The starting design is a 118-residue nanobody that sits against a largely helical face of the CRISPR-associated endoribonuclease Cas2 from a Planctomycetaceae bacterium. All structures here are predicted, and the binding outcomes are computed from them rather than measured.

Starting nanobody: QVQLQESGGGLVQAGGSLRLSCAASGYTSSIDAMGWYRQAPGKEREFVAAIASNGRTFYADSVKGRFTISRDNAKNTVYLQMNSLKPEDTAVYYCAAYSERGGPTTYWGQGTQVTVSS

Target: MSVWIAAYDIADDKRRSRVASVLLRLGQRIQDSVFVLHLEPEDLPALRLELGAELARDDLFDLYPVDQRGHRSQWRWQRPIDEYNPVIDLD

Computed backbone of the complex, before any changes:
């Protein structure tokens, strides 16, 4: 399986929800409109067929492959979440 | 440049089965994937199933376990075996073919009516 980043900008709530449902079958959401997907390159035409009928002319959708070196070099900022701990959350 | 012809639609009782066929003709060597969509009256078209060139299959959650997509490469034909049909499966079913050669293009068939009576 190859790793891919999918990102989209879809204004319509229904189309956006349907696209997210497709991507959830293939990977994990990492931002509101950004997913990490696990695909074989041979699967891409079928995925594009599935997505293409959901996407409208003015929607944006991008797929970027992430090789092993790029994946190992990722950097993430996340707010810490403890099950039970009064964290230093300044909110 | 690619023509798609669906067949096999009709009226069936709930719990029954139906098999749809979609034959591709024309510039079929350009086809990278094929699949099925459906549209019920007054509703938006929704994805049903697709099959990739490597034989991997994809299904909408609403049909998984009940529908099976398959492909006969020698005939350039895809099939949709629909089992355990429900009234909510009533729709016009469209075959689709996707090609990236010469730019991304989706080709559509004319549709075949499936009606599931309760």
């Amino acid at each position: 399986m190859s790793v891919w980043i999918a990102a989209y900008d879809i204004a319509d709530d229904k189309r956006r929800s349907r696209v997210a449902s497709v991507l959830l079958r293939l990977g994990q959401r990492i931002q509101d409109s950004v997913f990490v997907l696990h695909l074989e390159p041979e699967d891409l035409p079928a995925l594009r067929l599935e997505l293409g009928a959901e996407l409208a002319r003015d929607d944006l959708f991008d797929l970027y492959p992430v090789d092993q070196r790029g994946h190992r070099s990722q950097w993430r900022w996340q707010r810490p979440i403890d099950e039970y701990n009064p964290v230093i959350d300044l909110d | 440049q690619v023509q798609l012809q669906e067949s096999g639609g009709g009226l069936v009782q709930a719990g029954g089965s139906l098999r749809l066929s979609c034959a591709a003709s024309g510039y079929t060597s350009s086809i990278d994937a094929m699949g099925w969509y459906r549209q019920a009256p007054g509703k938006e078209r929704e994805f049903v199933a697709a099959i990739a060139s490597n034989g991997r299959t994809f299904y909408a959650d609403s049909v998984k376990g009940r529908f099976t997509i398959s492909r006969d490469n020698a005939k350039n034909t895809v099939y949709l075996q629909m089992n355990s049909l429900k009234p909510e499966d009533t729709a016009v079913y469209y075959c689709a073919a996707y090609s990236e050669r010469g730019g991304p293009t989706t080709y559509w068939g004319q549709g075949t009516q499936v009606t599931v009576s309760s």

Numbering is sequential along each chain, with no antibody scheme. Edits are always in the binder, and each mutant is compared with its parent, the best design so far.

Most of the interface follows the target helix from E42 to A53. In CDR1, D32 and A33 rest on target P45, and A33 also meets target A46. In CDR2, N54 and R56 engage the acidic target pair E42 and D43, while F58 lies against target L26, D43 and A46. In CDR3, Y98 covers target P45, R48 and L49, and E100 forms a salt bridge with target R48. Framework residues Y37, F47 and E44 reach target L49, E50 and R18, respectively.

With D32→T, A97→L and Y98→L, predicted binding weakens. In the parent, binder D32 and Y98 both lean on target P45, while A97 has no lasting contact. The mutant cannot be placed reliably. Losing the broad tyrosine ring may matter, but the edits cannot be judged separately.

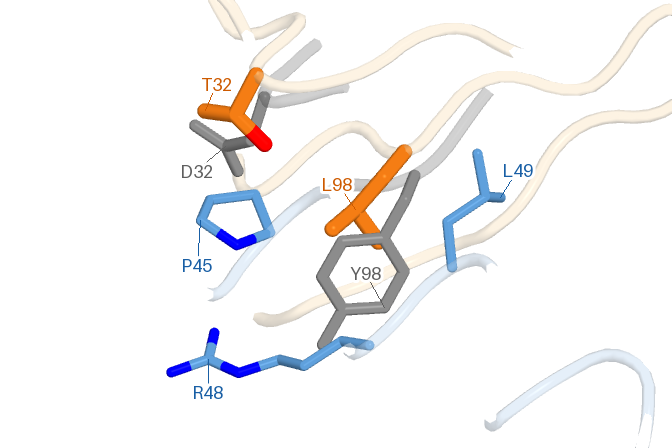
Y98→L and D32→T near target P45, R48 and L49, with old side chains in gray, new ones in orange and target residues in blue. Throughout, dashed lines are the polar contacts of just the one model drawn; only those that persist from model to model count as bonds in the text.

With A52→P and N54→D, the modelled association with the target seems to deteriorate. Binder N54 normally hydrogen-bonds to target D43, and A52 grazes the same patch. No clear pose emerges, though aspartate would plausibly be repelled by this acidic surface, and proline could distort CDR2.

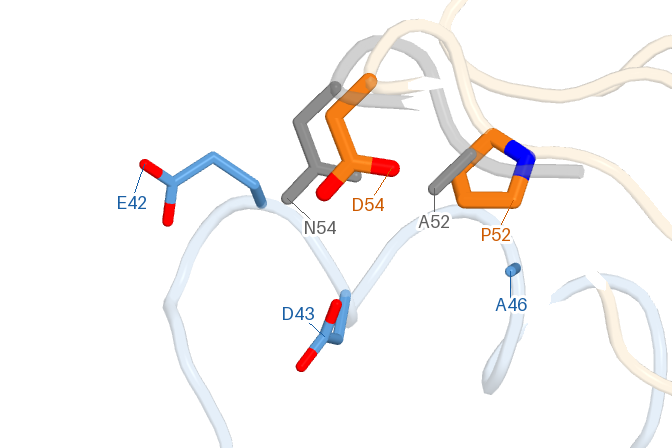
N54→D and A52→P beside target E42, D43 and A46.

Given A52→H and R56→H, binding is expected to diminish. The parent's R56 forms a salt bridge with target D43, which a shorter, mostly neutral histidine is unlikely to replace. Histidine also adds bulk at binder position 52. The mutant's placement is uncertain, so either could be responsible.

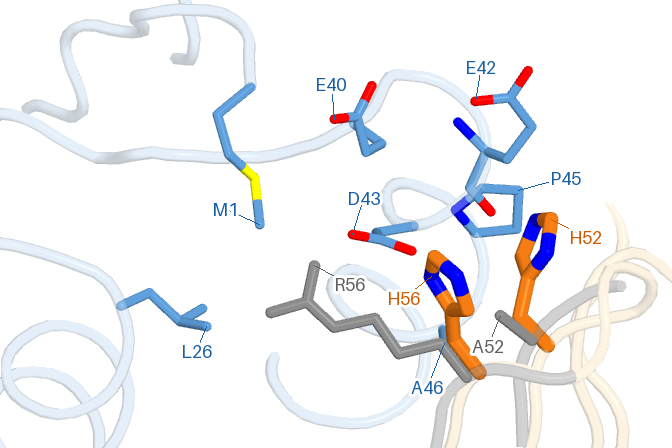
R56→H and A52→H laid onto the parent's pose, with target residues including E42, D43 and A46.

The mutant carrying I51→V, Y98→L and E100→P is predicted to bind more weakly than the parent. Binder I51 only brushes target A46, but Y98 and E100 both hold target R48. Removing the ring and the acid together may loosen CDR3, although there is no dependable pose to confirm it.

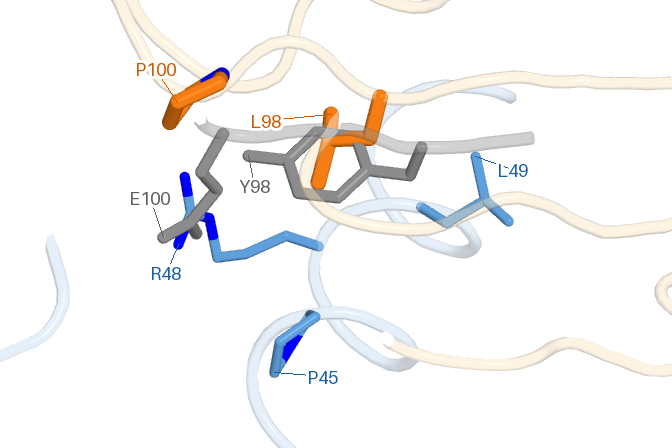
Y98→L and E100→P with target P45, R48 and L49.

Introduce Y59→A and A97→V and what you get is essentially no shift in predicted binding. Binder Y59 skims target R25, whereas A59 makes a backbone hydrogen bond to it, and position 97 still has no stable partner. Binder A33 and A50 gain packing against target L49, to no evident benefit, and the parent stays.

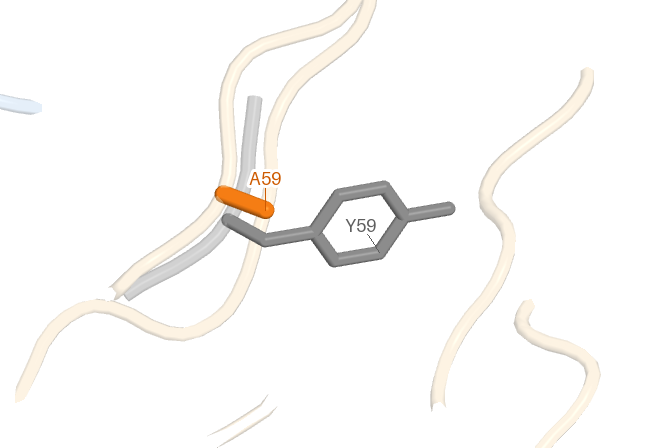
Y59→A, with no target residue close enough to be drawn.

With A50→P, F58→M and T106→G, computed binding weakens. The F58 ring spans target L26, D43 and A46 in the parent, while binder A50 and T106 lightly touch target L49. The mutant has no trustworthy pose. Loss of the ring is one possible cause, and backbone disturbance by proline or glycine is another.

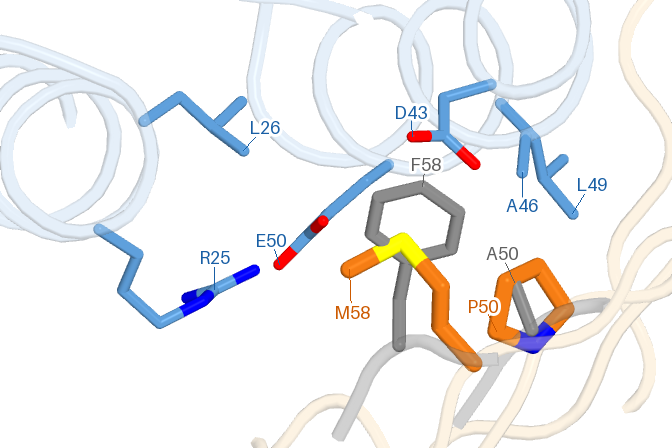
F58→M and A50→P among target residues including L26, D43, A46 and L49.

With T106→V, the predicted association seems to hold. Swapping a hydroxyl for a methyl turns a glancing contact with target L49 into packing on L49 and G52. Other contacts come and go, with binder Y37 and N54 losing their hydrogen bonds to target L49 and D43. Gains and losses may cancel, and the edit is not carried forward.

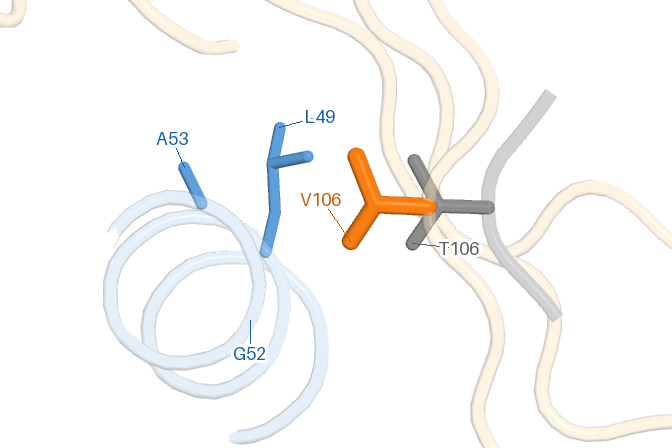
T106→V next to target L49, G52 and A53.

Given A33→M and Y59→E, the model expects diminished binding. The small binder A33 fits against target P45 and A46, where methionine may be too large. Glutamate at binder position 59 would lie near target R25, but without a settled pose its contribution is unknown.

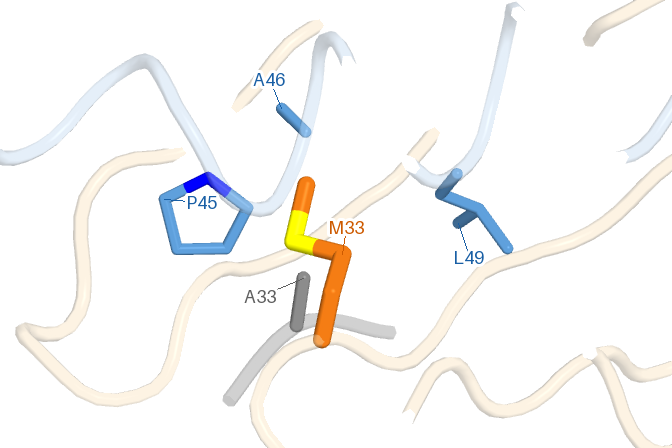
A33→M facing target P45, A46 and L49.

The N54→R mutant is predicted to bind far more strongly than the parent, and becomes the new parent. Arginine keeps the packing on target E42 but gives up the hydrogen bond to target D43. Elsewhere, binder R56 gains a hydrogen bond to the backbone of target H38, binder A50 settles on target L49, and binder F58 leaves target D43. This single edit earns the credit, probably because a long, positive side chain suits the acidic end of the helix.

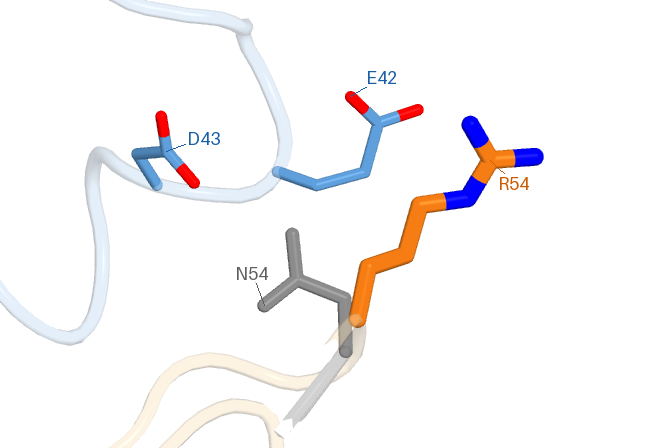
N54→R beside target E42 and D43.

Introduce S53→T, F58→I and Y98→P and the result is a decline in predicted binding. Of the target residues under F58 (now L26, A46 and L47), isoleucine keeps only A46. Proline keeps target L49 but loses P45 and R48, and binder position 53 loses its faint contact with target E42. The pose shifts, suggesting that the larger side chains help seat the nanobody.

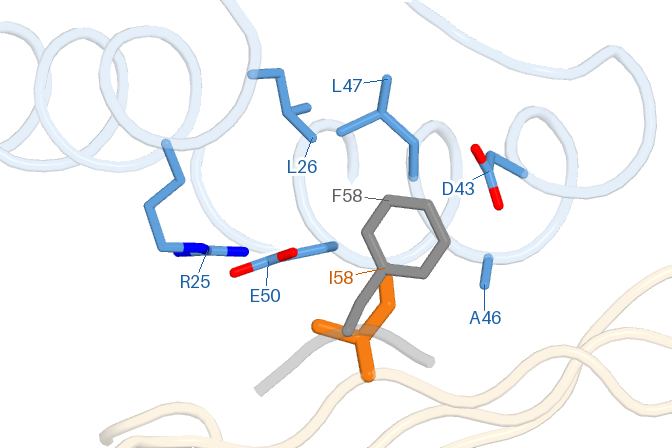
F58→I with target residues including L26, A46 and L47.

With M34→N, S53→R and R54→S, modelled binding weakens. Binder positions 34 and 53 remain marginal contacts. S54 lies against target E42 and hydrogen-bonds to D43, much as the original asparagine does. An arginine at the neighbouring position apparently cannot stand in for R54.

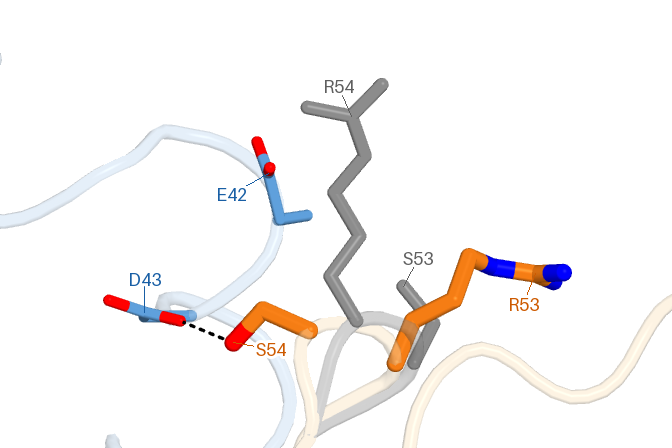
R54→S and S53→R near target E42 and D43.

With A33→S and G35→P, the computed association seems to deteriorate sharply. Binder A33 occupies a nonpolar spot on target P45 and A46, and G35 just reaches target L49. The mutant cannot be positioned with confidence. A hydroxyl may be unwelcome here, or proline may disrupt the binder's strand.

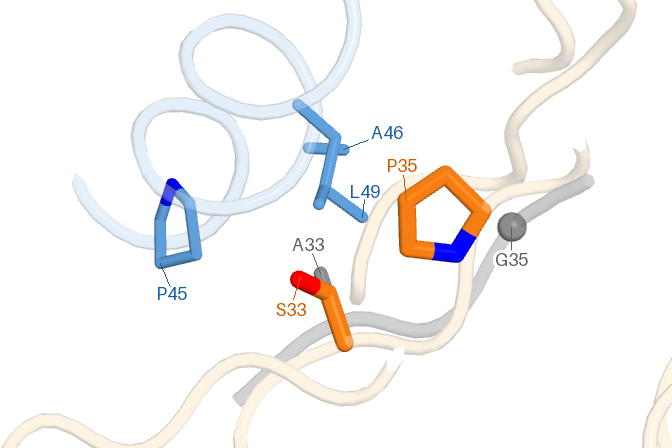
A33→S and G35→P laid onto the parent's pose, with target P45, A46 and L49.

Given D32→N and R56→L, expected binding is greatly diminished. Leucine can make neither R56's salt bridge to target D43 nor its hydrogen bond to the backbone of target H38. That is a likely cause, but the pose is unresolved, and the change to binder D32, which rests on target P45, may contribute.

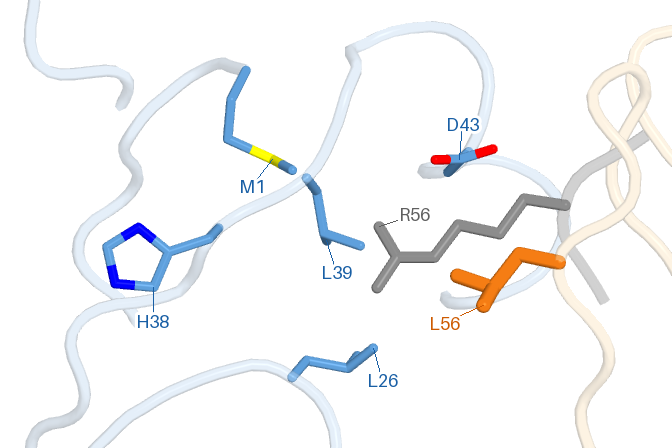
R56→L with target residues including H38, L39 and D43.

The mutant with M34→Y and Y98→R is predicted to bind more strongly than the parent, and both edits carry forward. Binder position 34 still only grazes target L49. R98 covers target P45, R48 and L49 as tyrosine does, and binder E100 gains contact with target P45. Arginine's long stem may supply the packing, but a hydrogen bond to target R48 gives way to a close approach of like charges. The contacts do not fully explain the gain.

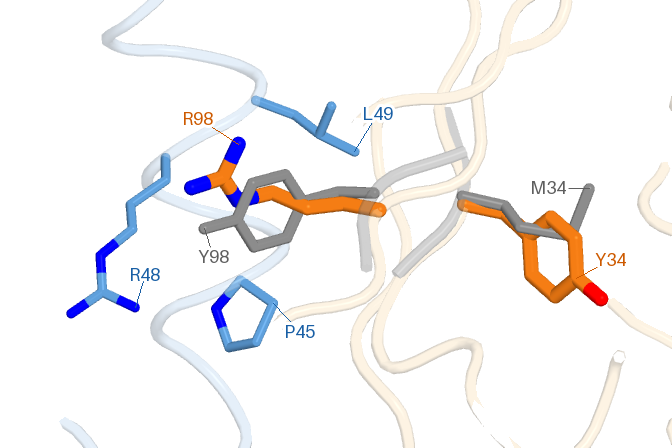
Y98→R and M34→Y by target P45, R48 and L49.

Introduce S29→F, Y59→V and T106→V and you get an improvement in predicted binding, so this mutant becomes the parent. Binder position 29 makes no consistent contact either way, position 59 loses a backbone hydrogen bond to target R25, and V106 presses against target L49. That packing could help, but T106→V alone is neutral in the starting design, so the source of the gain is unclear.

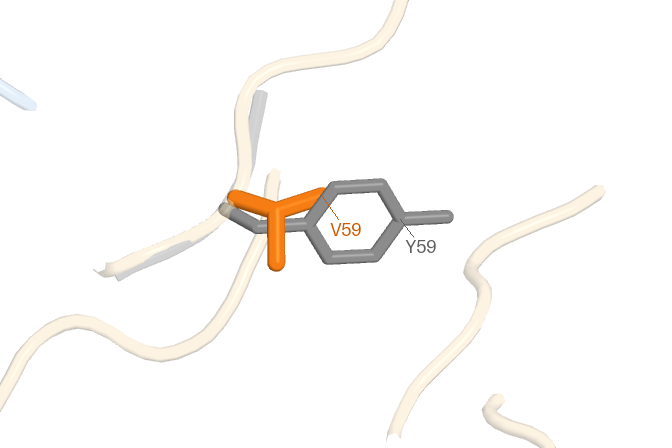
Y59→V, with no target residue near enough to show.

With R54→Q, F58→I and R98→Y, predicted binding weakens greatly. The parent's R54 has a salt bridge to target E42, whereas glutamine holds no steady contact. Isoleucine again loses target L26 and L47, and tyrosine keeps target R48 and L49 but not P45. The pose shifts, plausibly because charge pairing and ring packing are lost together.

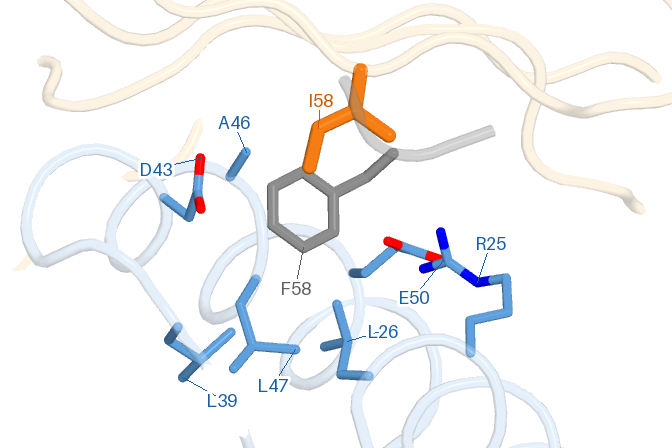
F58→I among target residues including L26, A46 and L47.

The best design overall carries S29→F, M34→Y, N54→R, Y59→V, Y98→R and T106→V. It is predicted to bind far better than the starting design, with a confidently modelled interface.

Final nanobody: QVQLQESGGGLVQAGGSLRLSCAASGYTFSIDAYGWYRQAPGKEREFVAAIASRGRTFVADSVKGRFTISRDNAKNTVYLQMNSLKPEDTAVYYCAARSERGGPTVYWGQGTQVTVSS

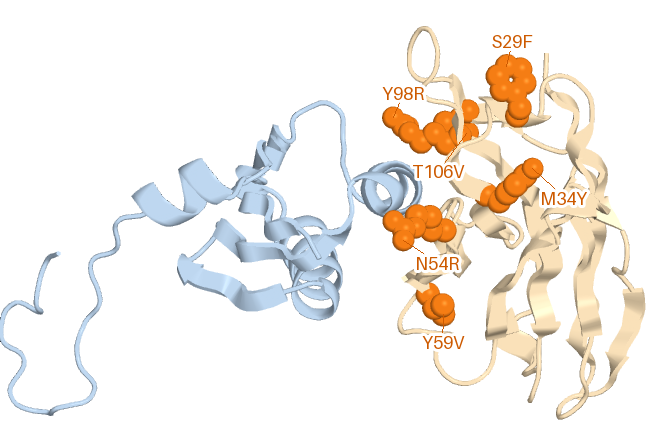
The final complex, with the target in pale blue, the binder in pale orange and side chains that differ from the start as orange spheres.

Against this target, the predictions favor long, positive side chains at binder positions 54 and 56, facing target E42 and D43. The evidence is cleanest for R54. They also favor an aromatic ring at binder 58 over target L26, A46 and L47, small residues at binder 33 and 50 against the helix, and a large side chain at binder 98 spanning target P45, R48 and L49. Binder Y37, F47 and V106 surround target L49, while binder E100 and D61 pair with target R48 and R25.

The things to avoid are inferred from combined edits and are less certain: acidic or neutral replacements for the CDR2 arginines, smaller side chains at binder 58 or 98, bulk or polarity at binder 33, and prolines along the binding face.